Target, late endosomal/lysosomal adaptor and MAPK and MTOR activator 5 from Digenea (residues unprefixed): MFLIPSQPSYTETVIYMEKMLEDHLSSLQSQPGVTAVQCIDLDGLCLASKGPTNELSCGLLSSVYKHAQNVEDVDDFPVVVIEQDSSSVLLCRSDEVLTAIHKSKA

Starting antibody Fv (heavy chain H: and light chain L:, each numbered sequentially): VH: EVQLQQSGAELVRAGSSVKMSCKASGYDFTIGSMNWVKQRPGQGLEWIGYIVPSLNYVKYNEKFKGKTTLTVDKSSSTAYMQLRSLTSEDSAVYFCARVFLSPGGRLKIYWGQGTTLTVSS VL: DIQMTQTTSSLSASLGDRVTISCRASQDILRDLNWYQQKPDGTVSLLIYYASRLRSGVPSRFSGSGSGTDYSLTISNLEQEDIATYFCQQRFQTPSTFGGGTKLEIK

This is the structural model for those sequences.
Amino acid sequence: MFLIPSQPSYTETVIYMEKMLEDHLSSLQSQPGVTAVQCIDLDGLCLASKGPTNELSCGLLSSVYKHAQNVEDVDDFPVVVIEQDSSSVLLCRSDEVLTAIHKSKA
Amino acid sequence: EVQLQQSGAELVRAGSSVKMSCKASGYDFTIGSMNWVKQRPGQGLEWIGYIVPSLNYVKYNEKFKGKTTLTVDKSSSTAYMQLRSLTSEDSAVYFCARVFLSPGGRLKIYWGQGTTLTVSS
Amino acid sequence: DIQMTQTTSSLSASLGDRVTISCRASQDILRDLNWYQQKPDGTVSLLIYYASRLRSGVPSRFSGSGSGTDYSLTISNLEQEDIATYFCQQRFQTPSTFGGGTKLEIK
């Protein structure tokens, strides 16, 4: 296990790169409110997913993330939150991949 | 301390295959990706591809897809690159390079010392 | 594929000089650009990532700037140890591609 940078907004968004992808996605999906998780390469290819998804395509999510990195006065590797009426999507980058975490709103 | 120790220089015949290694130490091998880069004398650098050990995921530069195979052995913390059907165009120095995001979101890239491949006709 | 162009292949300068090395991408790469130093012995190391972020341990006389398609690396107060070839790289999309390199020599 390695230390993951703390992000003040999201206490359980830490990505454990020491485990198989399936273990990482399962751990993230088991957190409260999380309905689905996706792993996406930075060219927009969906690598794996757990749970019901398809509200936003992997290509769109990767493009959104890349543009967010270009916003002035933001961290080099931000956590991006997409708010929707009934849900939200958190985008976190780890190395060559992007993790999308889908959360329900009550 | 992160170290990438690459296998020694190779002299091989055209038409054969070669498998070179990149042994990692000083970090958790399953964190990040291992990239491979080709440098021919007097020419620039070409990205060959990467392997993400934690995902068992390989992405190739299309130019090298039929030429190369990238693998890892997690138990020995070693990445491998196999080149097949060698020609004189494959004579080059080959680097492995580890890429990861450290705590704090800072990008870290460490290069091996390079492996010189000479293909004789 | 994204083409990366370093139009200056070699550059001579004196100790203490300020030098600037240019790199141009064939399309917008949203600042996803690295600079590498390759010493004469072949050793390669990262200097700058994301166009302007200095890697930990790299002297502050190195700086990077640029956006869109045009990027530069600046070395202020040139030192003997800066004799090297400098490469830019985009990691915005695969295949990742490098510039042709700029060889820096001390006069």
């Amino acid at each position: 296990m390695f230390l993951i940078p703390s992000q003040p907004s999201y206490t359980e968004t830490v990505i454990y790169m020491e485990k198989m992808l399936e273990d990482h996605l399962s751990s993230l999906q088991s957190q409260p409110g999380v309905t689905a998780v996706q792993c996406i390469d930075l060219d927009g290819l969906c690598l794996a997913s757990k749970g019901p998804t398809n509200e936003l395509s992997c290509g769109l999510l990767s493009s959104v993330y890349k543009h967010a990195q270009n916003v002035e006065d933001v961290d080099d590797f931000p956590v991006v939150v997409i708010e929707q009426d009934s849900s939200s999507v958190l985008l976190c980058r780890s190395d060559e991949v992007l993790t999308a975490i889908h959360k329900s709103k009550a | 301390e992160v170290q990438l120790q690459q296998s020694g220089a190779e002299l091989v015949r055209a038409g054969s295959s070669v498998k070179m290694s990149c042994k990692a130490s000083g970090y958790d091998f399953t964190i990040g990706s291992m990239n491979w880069v080709k440098q021919r004398p007097g020419q620039g650098l070409e990205w060959i591809g990467y392997i993400v050990p934690s995902l068992n995921y390989v992405k190739y530069n299309e130019k090298f897809k039929g030429k190369t195979t990238l693998t890892v052995d997690k138990s020995s913390s070693t990445a491998y690159m196999q080149l097949r059907s060698l020609t004189s165009e494959d004579s080059a120095v080959y680097f492995c390079a580890r890429v990861f995001l450290s705590p704090g979101g800072r990008l870290k890239i460490y290069w091996g010392q390079g492996t010189t491949l000479t293909v004789s006709s | 594929d994204i083409q990366m162009t370093q139009t200056t292949s070699s550059l001579s300068a004196s100790l203490g000089d300020r030098v600037t090395i240019s790199c141009r991408a064939s399309q917008d790469i949203l600042r996803d650009l690295n600079w590498y130093q390759q010493k004469p012995d072949g050793t390669v190391s990262l200097l700058i990532y994301y166009a302007s972020r200095l890697r930990s341990g790299v002297p502050s006389r190195f700086s990077g700037s640029g956006s869109g398609t045009d990027y530069s690396l600046t070395i202020s107060n040139l030192e003997q140890e800066d004799i090297a070839t400098y490469f830019c790289q985009q990691r915005f999309q695969t295949p990742s591609t490098f510039g042709g390199g700029t060889k820096l020599e001390i006069k």

All structures and effects here came from comparing computed models of the interface, and none was measured.

## Round 1

When tryptophan was put in place of both H:Ile31 and H:Leu55, binding was predicted to stay about the same. H:Trp55 kept the leucine's packing on Leu21 and also reached His24, while H:Trp31 gave up Glu18 and only grazed Asp95. The pose shifted, bringing H:Tyr57 against Met17 but taking H:Leu101 off Arg93 and Ser94. Gains and losses may have cancelled, and the starting design remained the template.

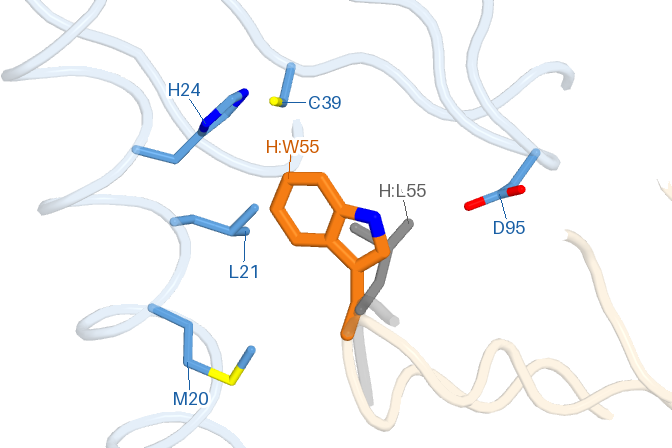
Tryptophan in place of H:Leu55 near Leu21 and His24, with the old side chain gray, the new one orange and target residues blue. Throughout, dashed lines are the polar contacts of just the one model drawn; the discussion ignores those that don't recur across predictions.

## Round 2

With lysine in place of H:Ser33 and asparagine in place of L:Leu30, predicted affinity fell sharply. The variant could not be placed reliably on the target and was dropped. H:Ser33 had hydrogen-bonded to Glu96, and L:Leu30 had packed against Lys66, His67 and Asn70. Lysine may have been too long despite its complementary charge, or asparagine too polar to replace the leucine's packing.

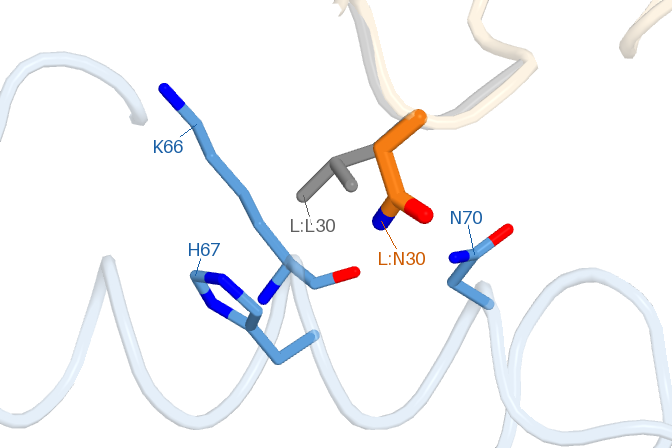
Asparagine in place of L:Leu30, with Lys66, His67 and Asn70.

## Round 3

Serine in place of H:Gly32, together with glycine in place of L:Tyr49, greatly destabilized the modelled complex. No dependable pose emerged, and the template stood. The framework residue L:Tyr49 had rested against Phe77, a contact that needs a side chain. H:Gly32 had only brushed Asp95, but its loop may have relied on glycine's flexibility, so either change could have been responsible.

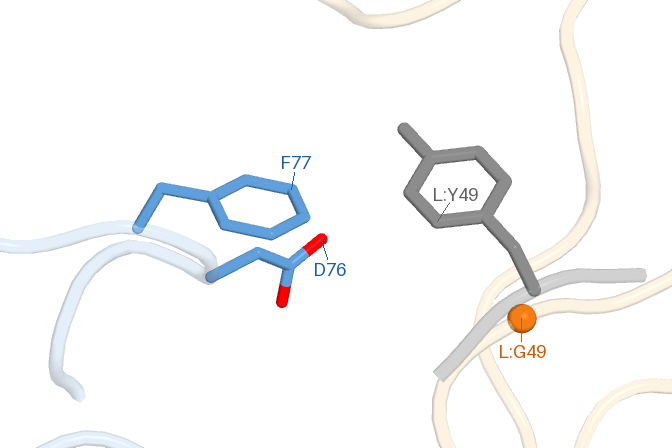
Glycine in place of L:Tyr49, with Asp76 and Phe77.

## Round 4

With isoleucine in place of H:Leu55 and lysine in place of L:Arg31, the binder was predicted to outperform the template. H:Ile55 still packed on Leu21, and L:Lys31 settled against Asn70, which the arginine had hardly reached. In a shifted pose, H:Val52 gained packing on Glu96, and H:Tyr57 on Met17 and Asp41. H:Leu101 lost Arg93, Ser94 and its backbone hydrogen bond to Asp95.

These conservative changes seemed to reseat the binder more favorably, though neither could be credited alone. Both were carried forward as the new template.

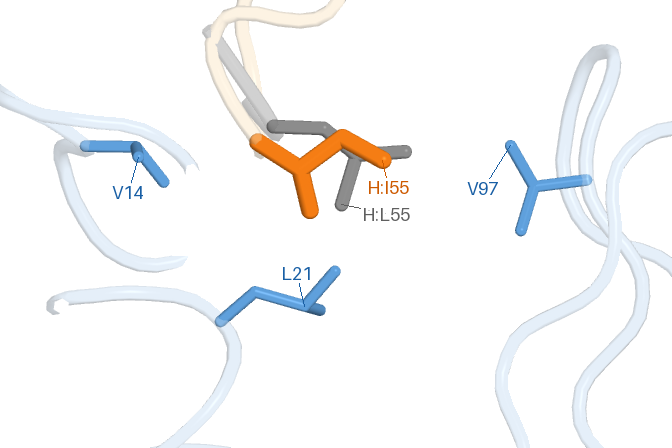
Isoleucine in place of H:Leu55, with Val14, Leu21 and Val97.

## Round 5

The variant with proline in place of H:Ser54 and tryptophan in place of H:Leu101 was predicted to be affinity-reducing. H:Trp101 kept Phe77 and added Asp95, while position 54 lost its faint contact with Asp95. The binder moved, losing H:Tyr57's packing on Asp41, H:Leu107's packing on Phe77 and L:Tyr49's hydrogen bond to Asp76. The bulky ring or the rigid proline may have displaced these neighbors. Neither change was kept.

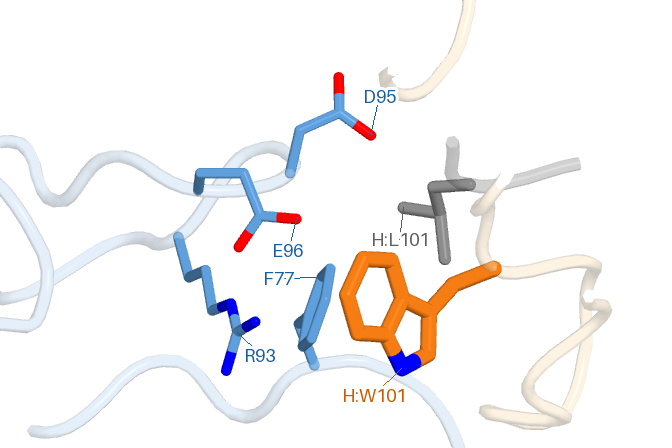
Tryptophan in place of H:Leu101, with Phe77, Arg93, Asp95 and Glu96.

## Round 6

When aspartate was put in place of H:Pro103 and glutamine in place of L:Arg55, binding was expected to persist essentially unchanged. Neither position touched the target consistently before or after, which probably explained why the shift in charge mattered so little. The template stayed as it was.

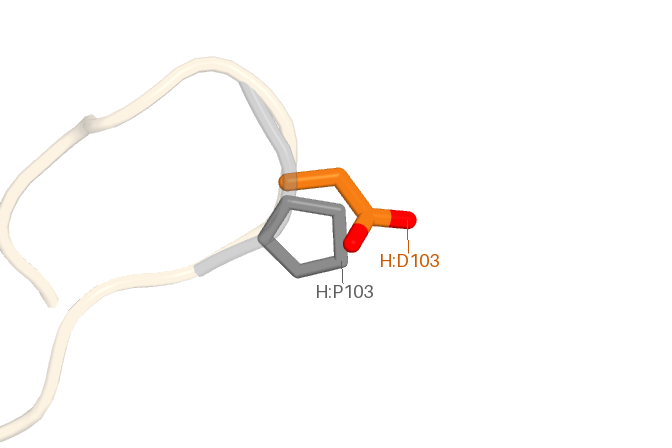
Aspartate in place of H:Pro103, with no target residue close enough to draw.

## Round 7

With phenylalanine alone in place of H:Pro103, computed affinity dropped steeply. No reliable pose was found, and the change was discarded. The contacts offered no explanation, since the proline had no lasting hold on the target. Aspartate had been tolerated in round 6, so the trouble probably lay in adding a large hydrophobic ring to CDR-H3 more than in losing proline.

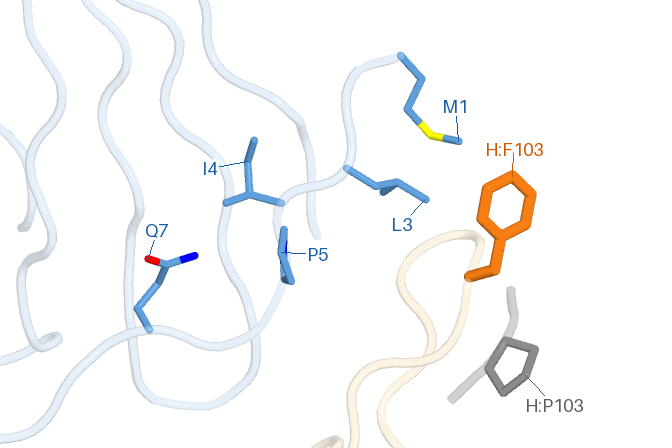
Phenylalanine in place of H:Pro103, with target residues including Leu3, Ile4 and Pro5.

## Round 8

Proline in place of H:Ile55 severely destabilized the predicted complex, leaving no trustworthy pose. Leucine, tryptophan and isoleucine had all packed on Leu21 from here, so the position accepted hydrophobic side chains of varied size. Proline reaches less far, restricts the backbone and lacks an amide hydrogen, and it may have distorted CDR-H2. Isoleucine was retained.

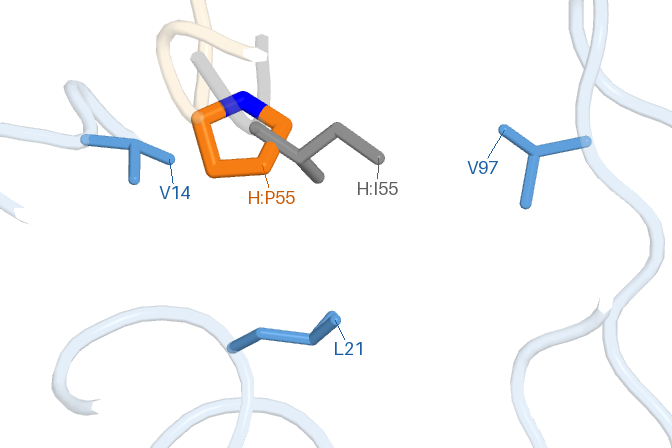
Proline in place of H:Ile55, with Val14, Leu21 and Val97.

## Round 9

With leucine in place of both H:Asp28 and L:Arg91, the binder was predicted to underperform the template by a wide margin. Its position on the target became uncertain, and it was set aside. L:Arg91 had formed a salt bridge with Glu96, although it also lay near the like-charged Arg93. H:Asp28 had made no stable contact, so losing the bridge was the likelier cause, though this was not tested separately.

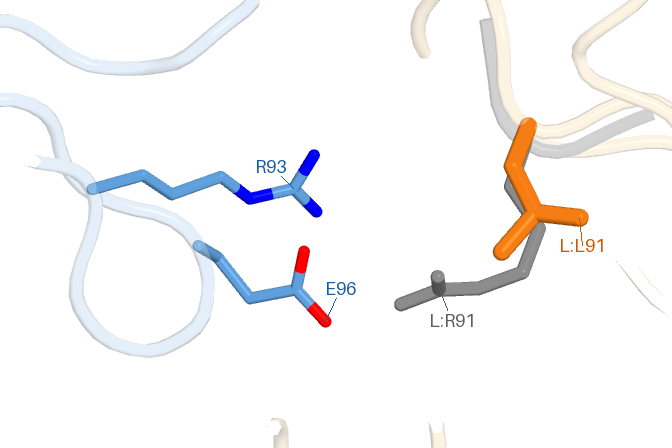
Leucine in place of L:Arg91, with Arg93 and Glu96.

## Round 10

Glutamate in place of H:Asp28, paired with serine in place of L:Thr94, proved roughly affinity-neutral in the model. Position 28 stayed clear of the target. L:Ser94 lost the threonine's packing on Asp43 but kept both the backbone and side-chain hydrogen bonds to it, suggesting that threonine's methyl group was dispensable. L:Tyr50 gained a hydrogen bond to Arg93. The template was unchanged.

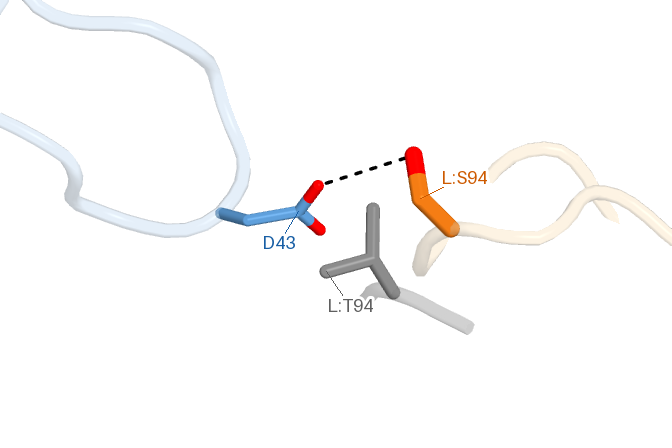
Serine in place of L:Thr94, with Asp43.

## Round 11

When serine was put in place of H:Ile31, the predicted strength of binding held about level. Both side chains merely grazed Asp95, so little seemed to depend on size here. The pose shifted and H:Leu101 picked up packing on Arg93, Ser94 and Asp95, without evident benefit. The change was not adopted.

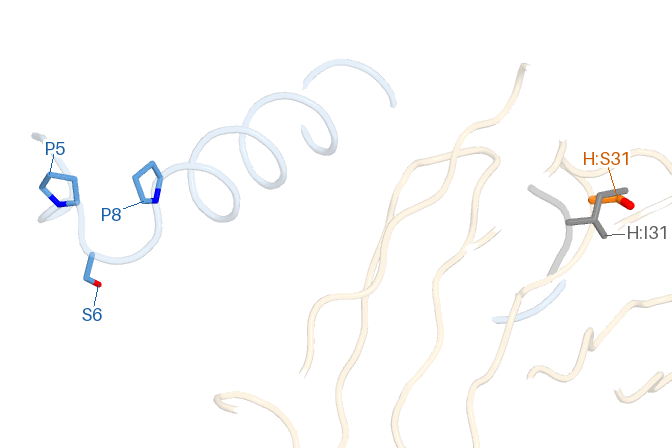
Serine in place of H:Ile31, with Pro5, Ser6 and Pro8.

## Round 12

With tyrosine in place of H:Ser33 and asparagine in place of L:Tyr49, modelled affinity plunged. The variant found no convincing pose and was dropped. In the template, H:Ser33 hydrogen-bonded to Glu96, and L:Tyr49 both packed on and hydrogen-bonded to Asp76. Tyrosine may have crowded the first site, or asparagine fallen short at the second. Rounds 2 and 3 fitted these readings, but they too involved paired changes.

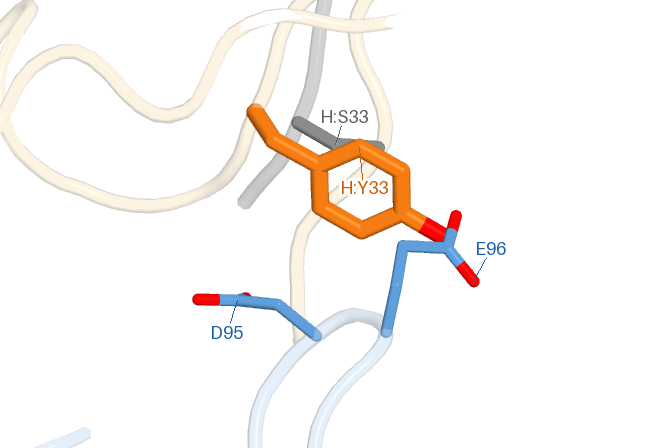
Tyrosine in place of H:Ser33, with Asp95 and Glu96.

## Round 13

Serine in place of L:Arg53 destabilized the computed complex. The arginine had packed against Asp76 and formed a salt bridge with it, whereas the short, neutral serine only skimmed Asn70. The pose moved, also costing H:Ser33 its hydrogen bond to Glu96 and H:Tyr57 its packing on Asp41. The bridge therefore appeared to help position the whole binder, and arginine stayed.

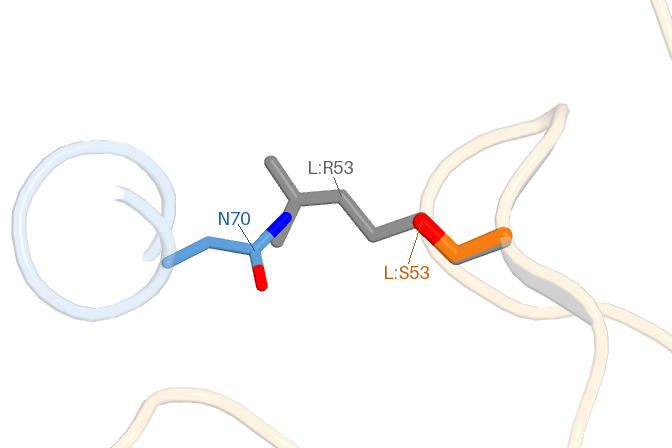
Serine in place of L:Arg53, with Asn70.

## Round 14

With phenylalanine in place of H:Tyr57, the binder underperformed the template in the prediction. The tyrosine had hydrogen-bonded to Asp41 and packed on Met17, Asp41 and Leu47. In a shifted pose, phenylalanine kept only Leu47. Since the two differ by a single hydroxyl, its bond to Asp41 probably held the ring in position for the other contacts. Tyrosine was kept.

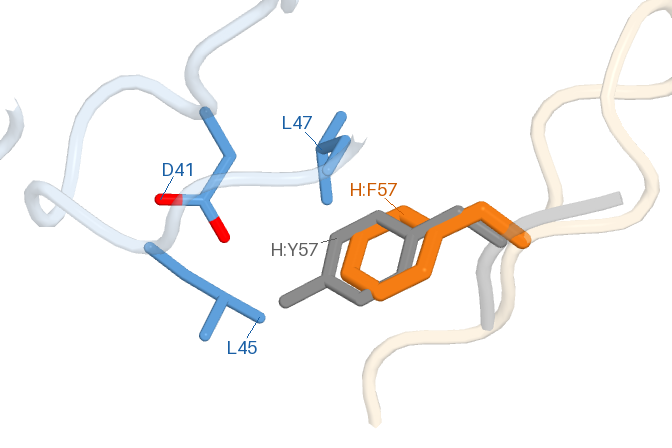
Phenylalanine in place of H:Tyr57, with Asp41, Leu45 and Leu47.

## Round 15

Histidine in place of H:Val99 was predicted to be about neutral for affinity. Valine had lightly touched Glu96, and histidine brushed both Asp95 and Glu96 without bonding to either. The pose shifted and H:Val52 came off Glu96. A polar ring near these acids apparently offered no net gain, and the template stood.

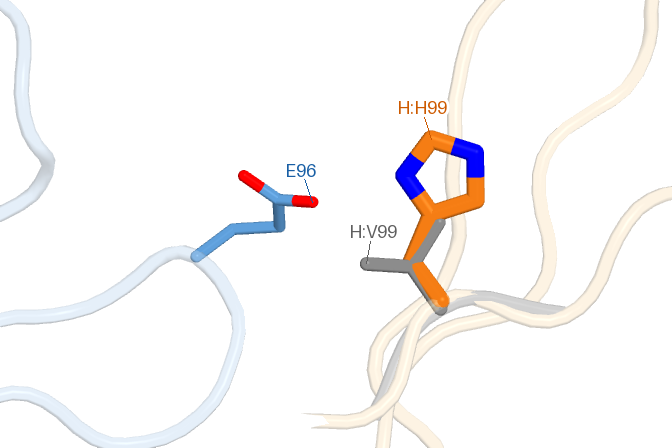
Histidine in place of H:Val99, with Glu96.

## Round 16

When lysine was put in place of H:Leu101, binding was predicted to strengthen greatly. Lysine packed on Phe77 as leucine had, presumably through its hydrocarbon stem. L:Tyr50 gained a hydrogen bond to Arg93, but that bond had brought no clear benefit in round 10, so the contacts did not account for so large a gain. The positive charge may have suited a region rich in acids, including Asp76, Asp95 and Glu96, although the lysine formed no salt bridge. This variant became the template.

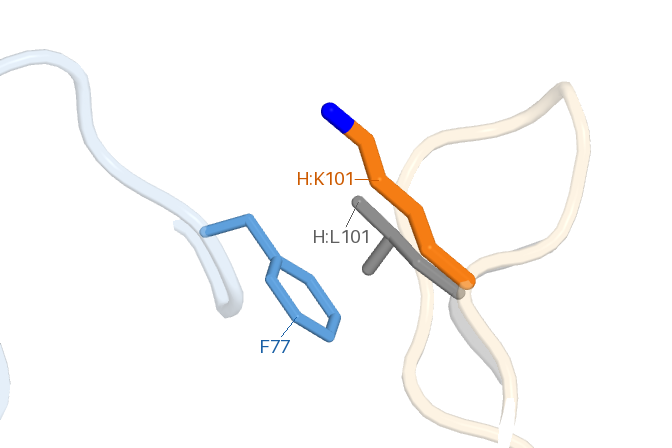
Lysine in place of H:Leu101, with Phe77.

## The resulting design

The best design carried isoleucine in place of H:Leu55, lysine in place of L:Arg31 and lysine in place of H:Leu101. It was predicted to bind far better than the starting antibody, with moderate confidence in its modelled interface.

Final sequence: VH: EVQLQQSGAELVRAGSSVKMSCKASGYDFTIGSMNWVKQRPGQGLEWIGYIVPSINYVKYNEKFKGKTTLTVDKSSSTAYMQLRSLTSEDSAVYFCARVFKSPGGRLKIYWGQGTTLTVSS VL: DIQMTQTTSSLSASLGDRVTISCRASQDILKDLNWYQQKPDGTVSLLIYYASRLRSGVPSRFSGSGSGTDYSLTISNLEQEDIATYFCQQRFQTPSTFGGGTKLEIK

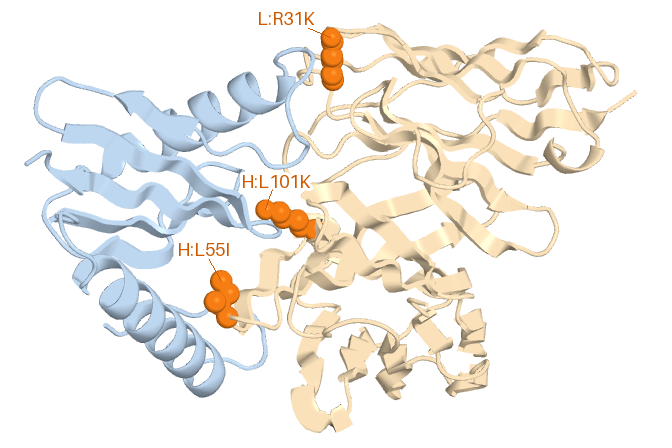
The whole final complex, with the target pale blue, the binder pale orange and side chains that differ from the start as orange spheres.

## What the target wanted

The predictions favored positive charges and hydrogen-bond donors facing the target's acids. Single changes supported arginine at L:53 for Asp76 and tyrosine at H:57 for Asp41. Paired changes pointed less firmly to arginine at L:91 and a small serine at H:33 for Glu96, and to tyrosine at L:49 for Asp76. Serine or threonine at L:94 served Asp43. H:Lys59 bridged Asp41 and Asp43 but was never varied.

For packing, the models favored lysine at H:101 against Phe77, the largest gain found, and a hydrophobic side chain at H:55 against Leu21. Leucine at L:30 and lysine at L:31 fitted the helix bearing Asn70, though neither was tested alone.

The predictions argued against proline at H:55, phenylalanine at H:103, and removing the charge at L:53 or the hydroxyl at H:57. More tentatively, they disfavored large residues at H:33 and small ones at L:49. Extra contacts at H:55 or H:101 were not in themselves a sign of better predicted binding.